Q: The target is an esterase from Bacteroidota: MLLCALLSGLFFYHKGAQRKSQRHSKEINLDMSFTAKYTVGIGDINYGGHLGNDKALIIFHDARIQFLNNFGLTELNIGESKGIIMVDAQIKYLGQVSLHDELEVDINIEVENTKKFVVNYLVKNAKTHKDVISGTTGMLCFDYTDQKVKQLPETFVNLFE

The starting binder is this nanobody: QVQLVESGGGLVQPGGSLRLSCAASGSNYRVFGSGWYRQAPGKQRELVAHIRWDGKIKYADSVKGRFTISRDNAKNTVYLQMNSLKPEDTAVYYCNELFVSLDPSVPPGEGLGISWGQGTQVTVSS

Backbone model:
């Protein structure tokens, strides 16, 4: 569960950075990290009682939407009316995922060039804190109106550089 | 709208210290990054220090070990502690903040923006 010191009128919270014990340090770290949540449903489980191999991408996609919404963005508009498309993915299965598990998905974005970024996913079981899935999706900035790859908006790049 | 006001600039001798403050005001927004930039006469504005929404901090090579950025979220204020100042640190210092508007009338994807302060002069001279 995210716990947060972010009290400035936002209702999300996050794990804080630490600064040693200053207690009343006049500076408090900026830490508005966001962790997406996912509850494993029956539609995610195969006949063997395990997470279906195809469901990791659904978990990544759901988490990516939650993550973008935290910054006021959508997959159709990351700024300047430009969207994104996925061009590749990698998935590693690290541990067992069972029905009704509560998952936490940590996302890290790496801007690769002026048009492309990679989303890194780390999926943990919320109760055991064990890593269960990791992976990446490669994303291109894409203008759906003229169907062309575009430069990433400056504001988007500034979020993650 | 987010408004930023810098303070703490001034004249200081080489080897001295200054602490800059950048106070943010306004409503209906969330901050995702804060930074300090500087511009010397005849030069382009350059990054000095930046702190991201997740707490990651970046410094220009020329100031590493001498300058420290920090942020007080409760006060909506970002600071730049500048120690061991040198004549080449002379510049107008600007803060900026990357924010998203929480105004429900702003369409998704359109509310992310950058605000800049008006700047504060730092002069390091004997």
């Amino acid at each position: 569960m995210l716990l947060c010191a972010l009290l400035s009128g936002l209702f999300f919270y996050h794990k804080g950075a630490q600064r040693k014990s200053q207690r009343h340090s006049k500076e408090i770290n900026l830490d508005m990290s966001f962790t997406a949540k996912y509850t494993v449903g029956i539609g995610d489980i195969n006949y063997g009682g395990h997470l279906g191999n195809d469901k990791a991408l659904i978990i990544f996609h759901d988490a990516r939407i939650q993550f973008l919404n935290n910054f006021g963005l959508t997959e159709l508009n990351i700024g300047e009316s430009k969207g994104i498309i996925m061009v590749d993915a990698q998935i590693k299965y690290l541990g067992q995922v069972s029905l009704h598990d509560e998952l936490e998905v940590d996302i890290n974005i790496e801007v690769e060039n002026t048009k492309k970024f990679v989303v890194n996913y780390l999926v943990k079981n919320a109760k055991t804190h064990k890593d269960v899935i990791s992976g990446t999706t490669g994303m291109l900035c894409f203008d759906y109106t003229d169907q062309k790859v575009k430069q990433l908006p400056e504001t988007f790049v500034n979020l993650f550089e | 709208q987010v408004q930023l006001v810098e303070s703490g600039g001034g004249l200081v001798q080489p080897g001295g210290s200054l602490r800059l403050s950048c106070a943010a005001s306004g409503s209906n927004y969330r901050v995702f990054g804060s930074g300090w930039y500087r511009q010397a006469p005849g030069k382009q504005r350059e990054l000095v220090a930046h702190i991201r929404w997740d707490g990651k901090i970046k410094y220009a090579d020329s100031v590493k070990g001498r300058f420290t950025i920090s942020r007080d979220n409760a006060k909506n204020t970002v600071y730049l502690q500048m120690n061991s100042l040198k004549p080449e640190d002379t510049a107008v210092y600007y803060c900026n903040e990357l924010f998203v508007s929480l105004d429900p009338s702003v369409p998704p994807g359109e509310g992310l923006g950058i605000s800049w302060g008006q700047g504060t002069q730092v002069t390091v001279s004997s």

A: All structures and binding changes here are computed rather than measured, and reflect how a prediction rates each variant's interface.

Q: Numbering each chain sequentially, what's the likely effect of Arg52→Asn with Leu112→Ala in the binder?

A: Likely a large loss in predicted binding. Arg52 in CDR2 lies against target Phe160 and hydrogen-bonds to its backbone, while Leu112 in CDR3 meets target Leu73, Thr155 and Leu159. With both shortened, the binder cannot be placed reliably, and neither mutation can be blamed alone. The starting design remains the running best.

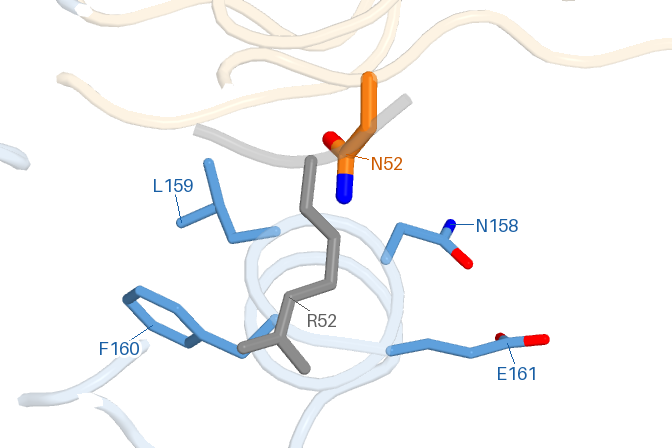
Arg52→Asn is shown with the old side chain gray, the new one orange, and target Asn158, Leu159, Phe160 and Glu161 blue. Throughout, dashed lines are the polar contacts of just the one model drawn; the description keeps to bonds found in a majority of the models.

Q: Does the Asp54→Met variant hold on to the target more tightly?

A: Seemingly not; its modelled grip loosens. Asp54 in CDR2 skims target Leu30 through Ser33, whereas methionine only brushes target Ile107. Next door, binder Trp53 loses hydrogen bonds to the backbones of target Met32 and Leu159, so the longer, nonpolar side chain may unsettle its neighbour.

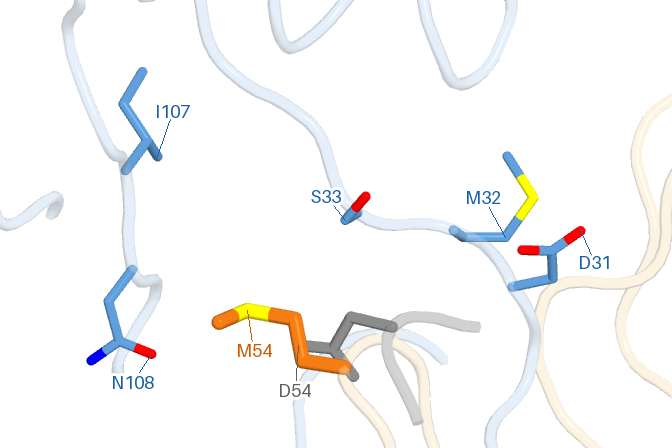
Asp54→Met is shown with target Asp31, Met32, Ser33 and Ile107.

Q: What happens to affinity when Phe32→Pro and Gly111→Arg are introduced?

A: Predicted affinity rises, making this the running best. In CDR1, proline keeps phenylalanine's contacts with target Met32, Phe71 and Leu159, suggesting that this hydrophobic patch accepts a compact ring. In CDR3, Arg111 grazes target Gly72, where glycine has no lasting contact. The binder shifts, bringing its His50 against target Asn158 and its Arg52 against target Leu159, although its Trp53 loses some contacts. The credit belongs to the pair.

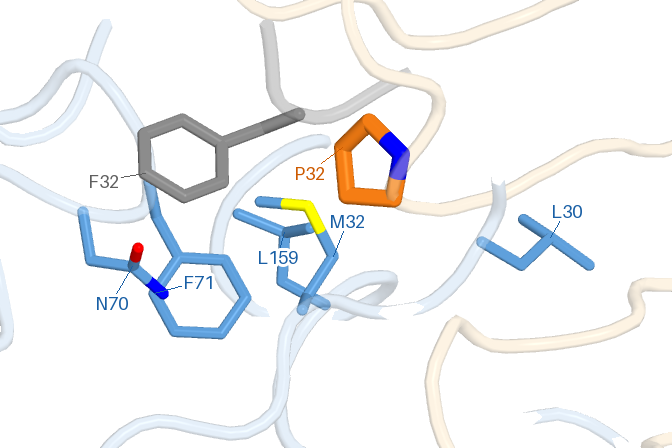
Phe32→Pro is shown with target Met32, Phe71 and Leu159.

Q: Would Leu112→Gln hurt the binder's grip?

A: Yes, it is expected to weaken binding, so leucine stays. Glutamine preserves the contacts with target Gly72 and Leu73 and adds a hydrogen bond to the backbone of target Phe71. However, the binder moves and its Arg52 lets go of target Phe160. A nonpolar side chain probably seats this part of CDR3 better.

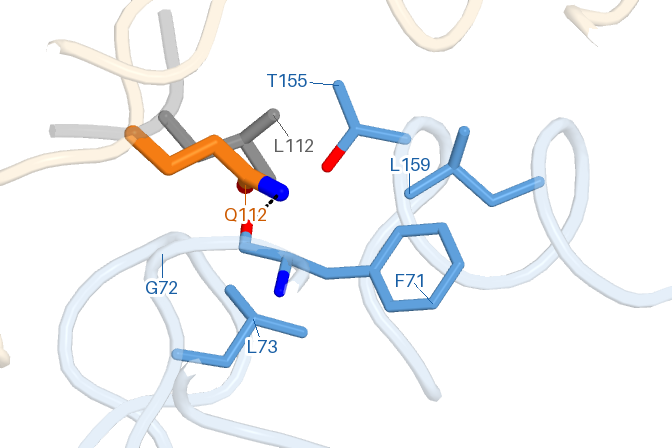
Leu112→Gln is shown with target Phe71, Gly72, Leu73 and Leu159.

Q: Does Arg30→Asn with Val100→Pro favour or disfavour binding?

A: It strongly disfavours predicted binding. In the running best, CDR1's Arg30 touches target Met32 and hydrogen-bonds to target Asp31 and Asn70, while CDR3's Val100 rests on target Phe71. The variant has no dependable placement. Proline might distort CDR3 by restricting its backbone, but this design cannot separate the mutations.

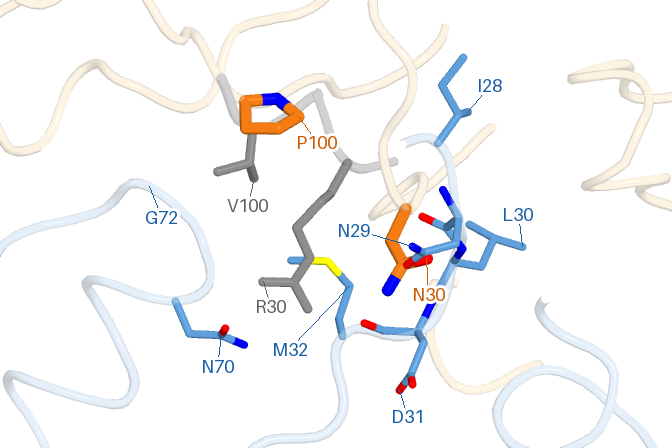
Arg30→Asn and Val100→Pro are overlaid on the earlier pose, with target Asp31, Met32, Asn70 and Gly72.

Q: What's the likely effect of Gly109→Ser?

A: Likely a loss in modelled binding. The backbone of Gly109 in CDR3 hydrogen-bonds to target Asn77, whereas serine merely brushes target Thr74 and Asn77. Glycine may permit a backbone shape that fits this target loop.

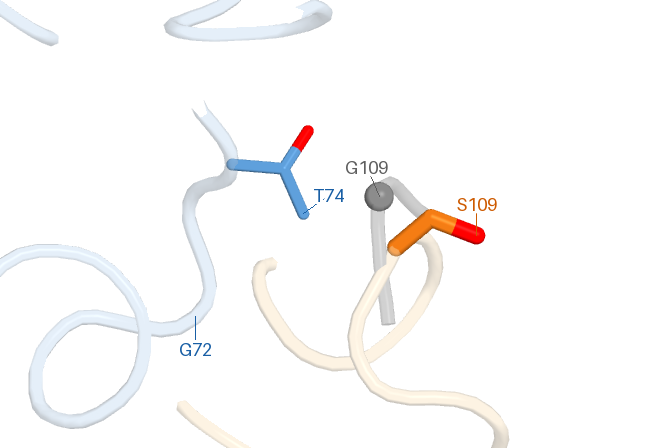
Gly109→Ser is shown with target Gly72 and Thr74.

Q: Does the Ile114→Gln variant hold on more tightly?

A: Seemingly yes, by prediction, and it becomes the running best. Either side chain only grazes target Thr155, so direct contact doesn't explain the gain. A polar residue may suit this edge of the interface, and the binder resettles with its Leu112 on target Leu159, its Arg111 on target Gly72 and its Arg30 on target Asn29.

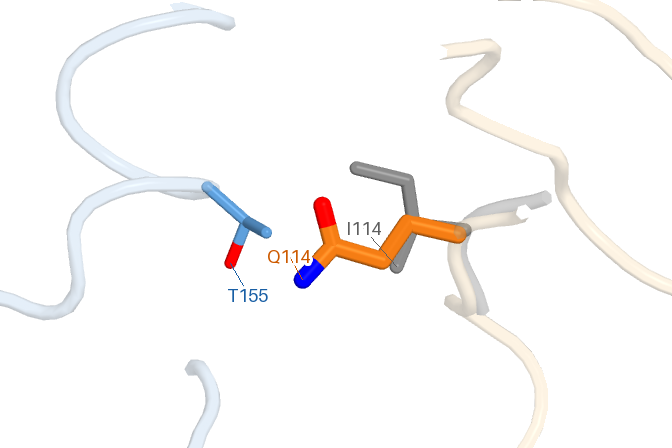
Ile114→Gln is shown with target Thr155.

Q: What happens to affinity with Val100→Ile and Arg111→Ile?

A: Computed affinity falls sharply. The isoleucines keep the old contacts, with target Phe71 and Gly72 respectively. But the binder shifts, parting its Pro32 from target Phe71 and its Arg52 from target Leu159. Extra bulk at 100 or lost charge at 111 could be responsible.

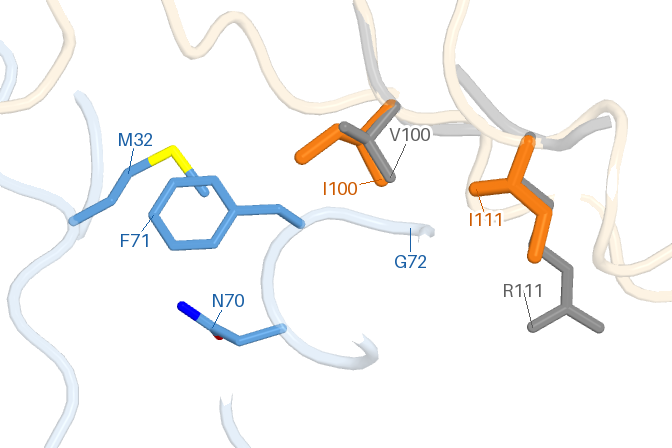
Val100→Ile and Arg111→Ile are shown with target Phe71 and Gly72, the old binder overlaid on the new pose.

Q: Would Pro32→His with Arg52→Gln hurt the grip?

A: Yes, predicted binding weakens greatly. His32 still meets target Met32 and Phe71 but misses Leu159. Gln52 retains hydrogen bonds to the backbones of target Phe160 and Glu161, yet loses arginine's packing against Leu159 and Phe160. Both positions thus give up nonpolar contact, which gains at binder Ile51 and Trp53 apparently cannot replace.

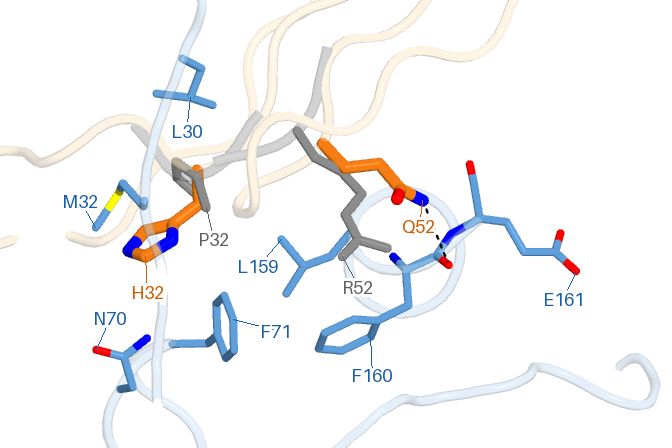
Pro32→His and Arg52→Gln are shown with target Met32, Phe71, Leu159 and Phe160, the old binder overlaid on the new pose.

Q: Does Asp54→Asn with Leu98→Ile favour or disfavour binding?

A: It favours predicted binding, and both mutations join the running best. Binder position 54 has no persistent contact before or after. In CDR3, Ile98 keeps leucine's contact with target Leu159 and trades Thr155 for Asn158 along the same helix. Binder Arg52 leaves target Phe160 and hydrogen-bonds to Asn158 and the Leu159 backbone. Different branching at 98 may fit the helix better, though removing the charge at 54 could also matter.

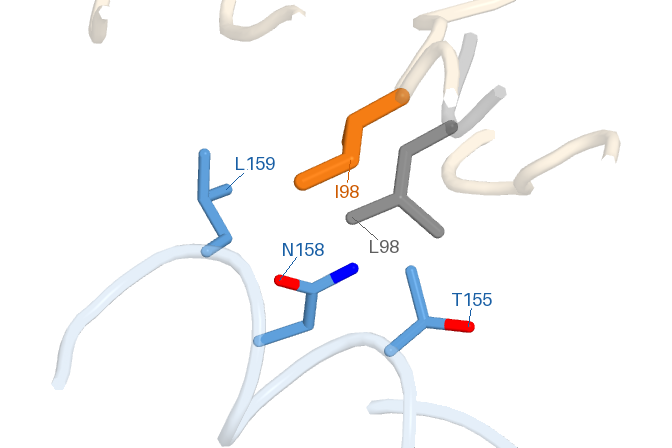
Leu98→Ile is shown with target Thr155, Asn158 and Leu159.

Q: What's the likely effect of Arg30→Lys with Gly109→Ser?

A: Likely a large loss in computed binding. Lysine keeps a hydrogen bond to target Asn70 but loses arginine's hold on that residue's backbone and on target Met32. Ser109 only skims the target loop around Asn77, and binder positions 109 and 111 both lose their backbone hydrogen bonds with target Gly72. That fits serine's earlier cost, although lysine may contribute.

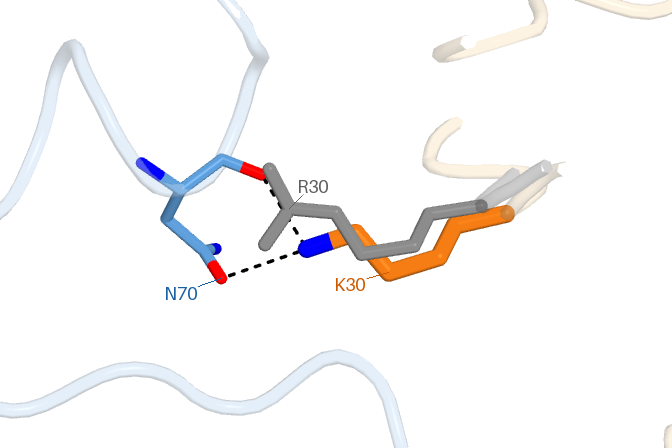
Arg30→Lys is shown with target Asn70, the old binder overlaid on the new pose.

Q: Does the design with Arg30→Glu and Gly113→Arg hold on more tightly?

A: Seemingly not; its predicted grip loosens. Glutamate loses arginine's hydrogen bonds to target Asn70 and scarcely reaches target Met32. Arg113, like glycine, just grazes target Thr155. As the binder shifts, its Arg52 loses hydrogen bonds to target Asn158 and Leu159, which may matter more than the local changes.

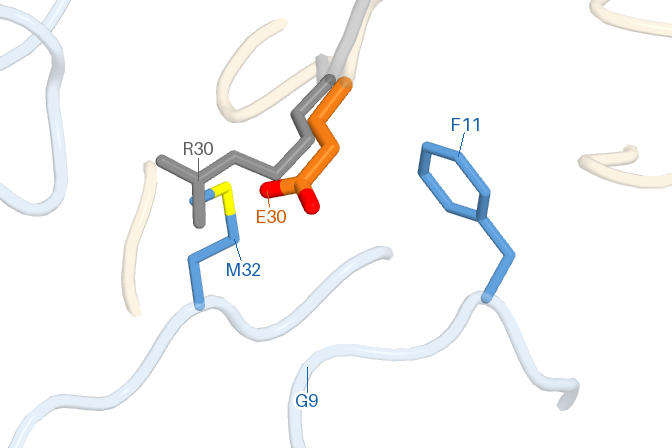
Arg30→Glu is shown with target Gly9, Phe11 and Met32, the old binder overlaid on the new pose.

Q: What happens to affinity with Ser27→Thr and Asn28→Gly?

A: Modelled affinity holds about steady, and neither mutation is kept. These CDR1 positions make no lasting target contact in either form, which probably explains the tolerance.

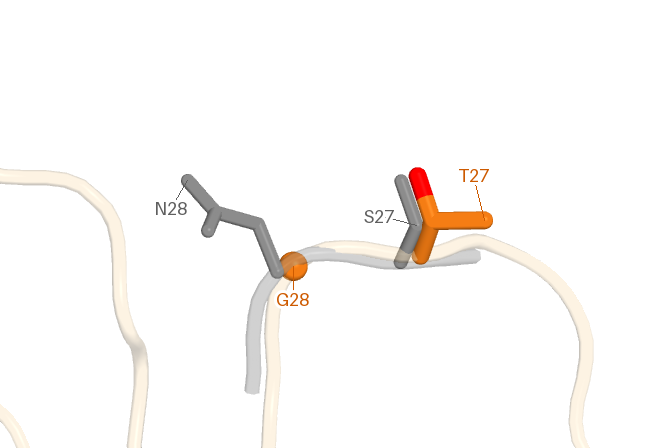
Ser27→Thr and Asn28→Gly are shown with the old binder overlaid on the new pose and no target residue close enough to draw.

Q: Would Glu110→Asp hurt the grip?

A: No, binding is expected to hold steady. Glu110 in CDR3 lightly touches target Gly72 and Asn77. The shorter aspartate hydrogen-bonds to Asn77, as does the backbone of binder Gly109. These bonds may simply replace bonds to water, and the running best is unchanged.

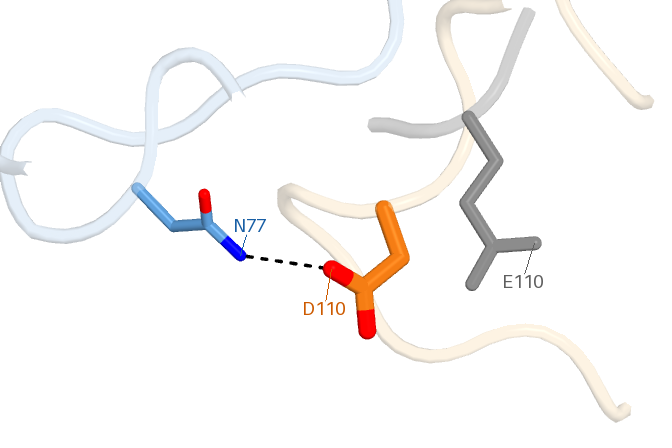
Glu110→Asp is shown with target Asn77.

Q: Does Pro32→Leu favour or disfavour binding?

A: It disfavours predicted binding. Leucine retains target Phe71 and Leu159 but loses Met32, and binder Arg52 and Asn96 lose their hydrogen bonds to target Asn158. Hydrophobicity alone seems insufficient here; proline's compact, rigid ring may help position the binder.

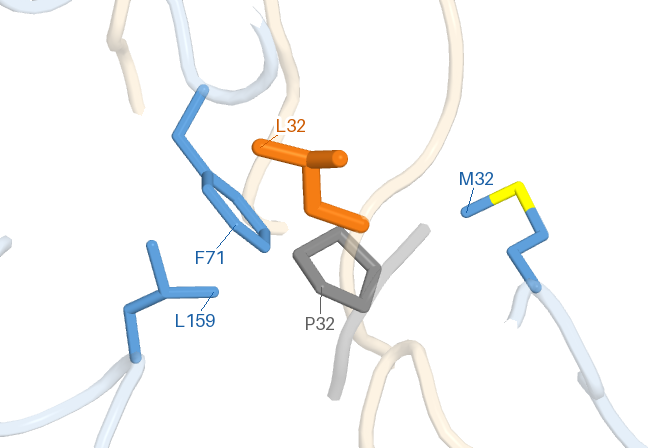
Pro32→Leu is shown with target Met32, Phe71 and Leu159.

Q: What's the likely effect of Arg30→Gln?

A: Likely no real change in predicted binding, so arginine stays. Glutamine only brushes target Asn70, giving up the hydrogen bonds there and the contact with target Met32. Those contacts therefore look dispensable, which cautions against blaming position 30 alone for the earlier paired losses.

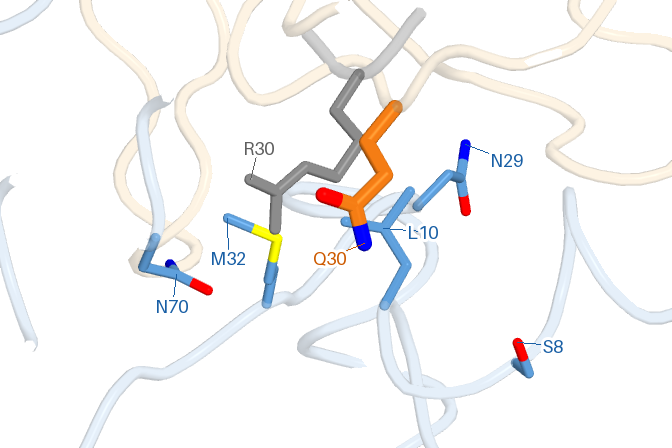
Arg30→Gln is shown with target Asn29, Met32 and Asn70.

Q: Which design is best overall?

A: The one carrying Phe32→Pro, Asp54→Asn, Leu98→Ile, Gly111→Arg and Ile114→Gln is predicted to bind far better than the start, with a confidently modelled interface. Its sequence is: QVQLVESGGGLVQPGGSLRLSCAASGSNYRVPGSGWYRQAPGKQRELVAHIRWNGKIKYADSVKGRFTISRDNAKNTVYLQMNSLKPEDTAVYYCNEIFVSLDPSVPPGERLGQSWGQGTQVTVSS

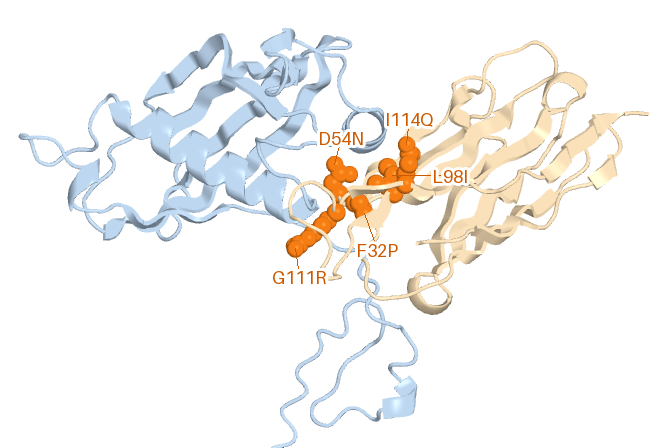
The final complex shows the target pale blue, the binder pale orange and the side chains that differ from the start as orange spheres.

Q: What does this target want from a binder?

A: The predictions favour closely fitted nonpolar side chains over target Met32, Phe71, Leu73 and Leu159: compact Pro32, aromatic Trp53, and aliphatic Ile98, Val100 and Leu112. Beside that patch, they favour long polar side chains, with binder Arg52 and Gln114 hydrogen-bonding to the target helix around Asn158. The backbones of binder Gly109 and Arg111 hold target Gly72.

Binder positions 27, 28 and 110 tolerate the mutations tried, and 30 accepts glutamine. The predictions disfavour leucine at 32, methionine at 54, serine at 109 and glutamine at 112, along with the paired mutations that shorten Arg52 or replace Val100. They favour keeping the whole binder well seated over adding an isolated hydrogen bond.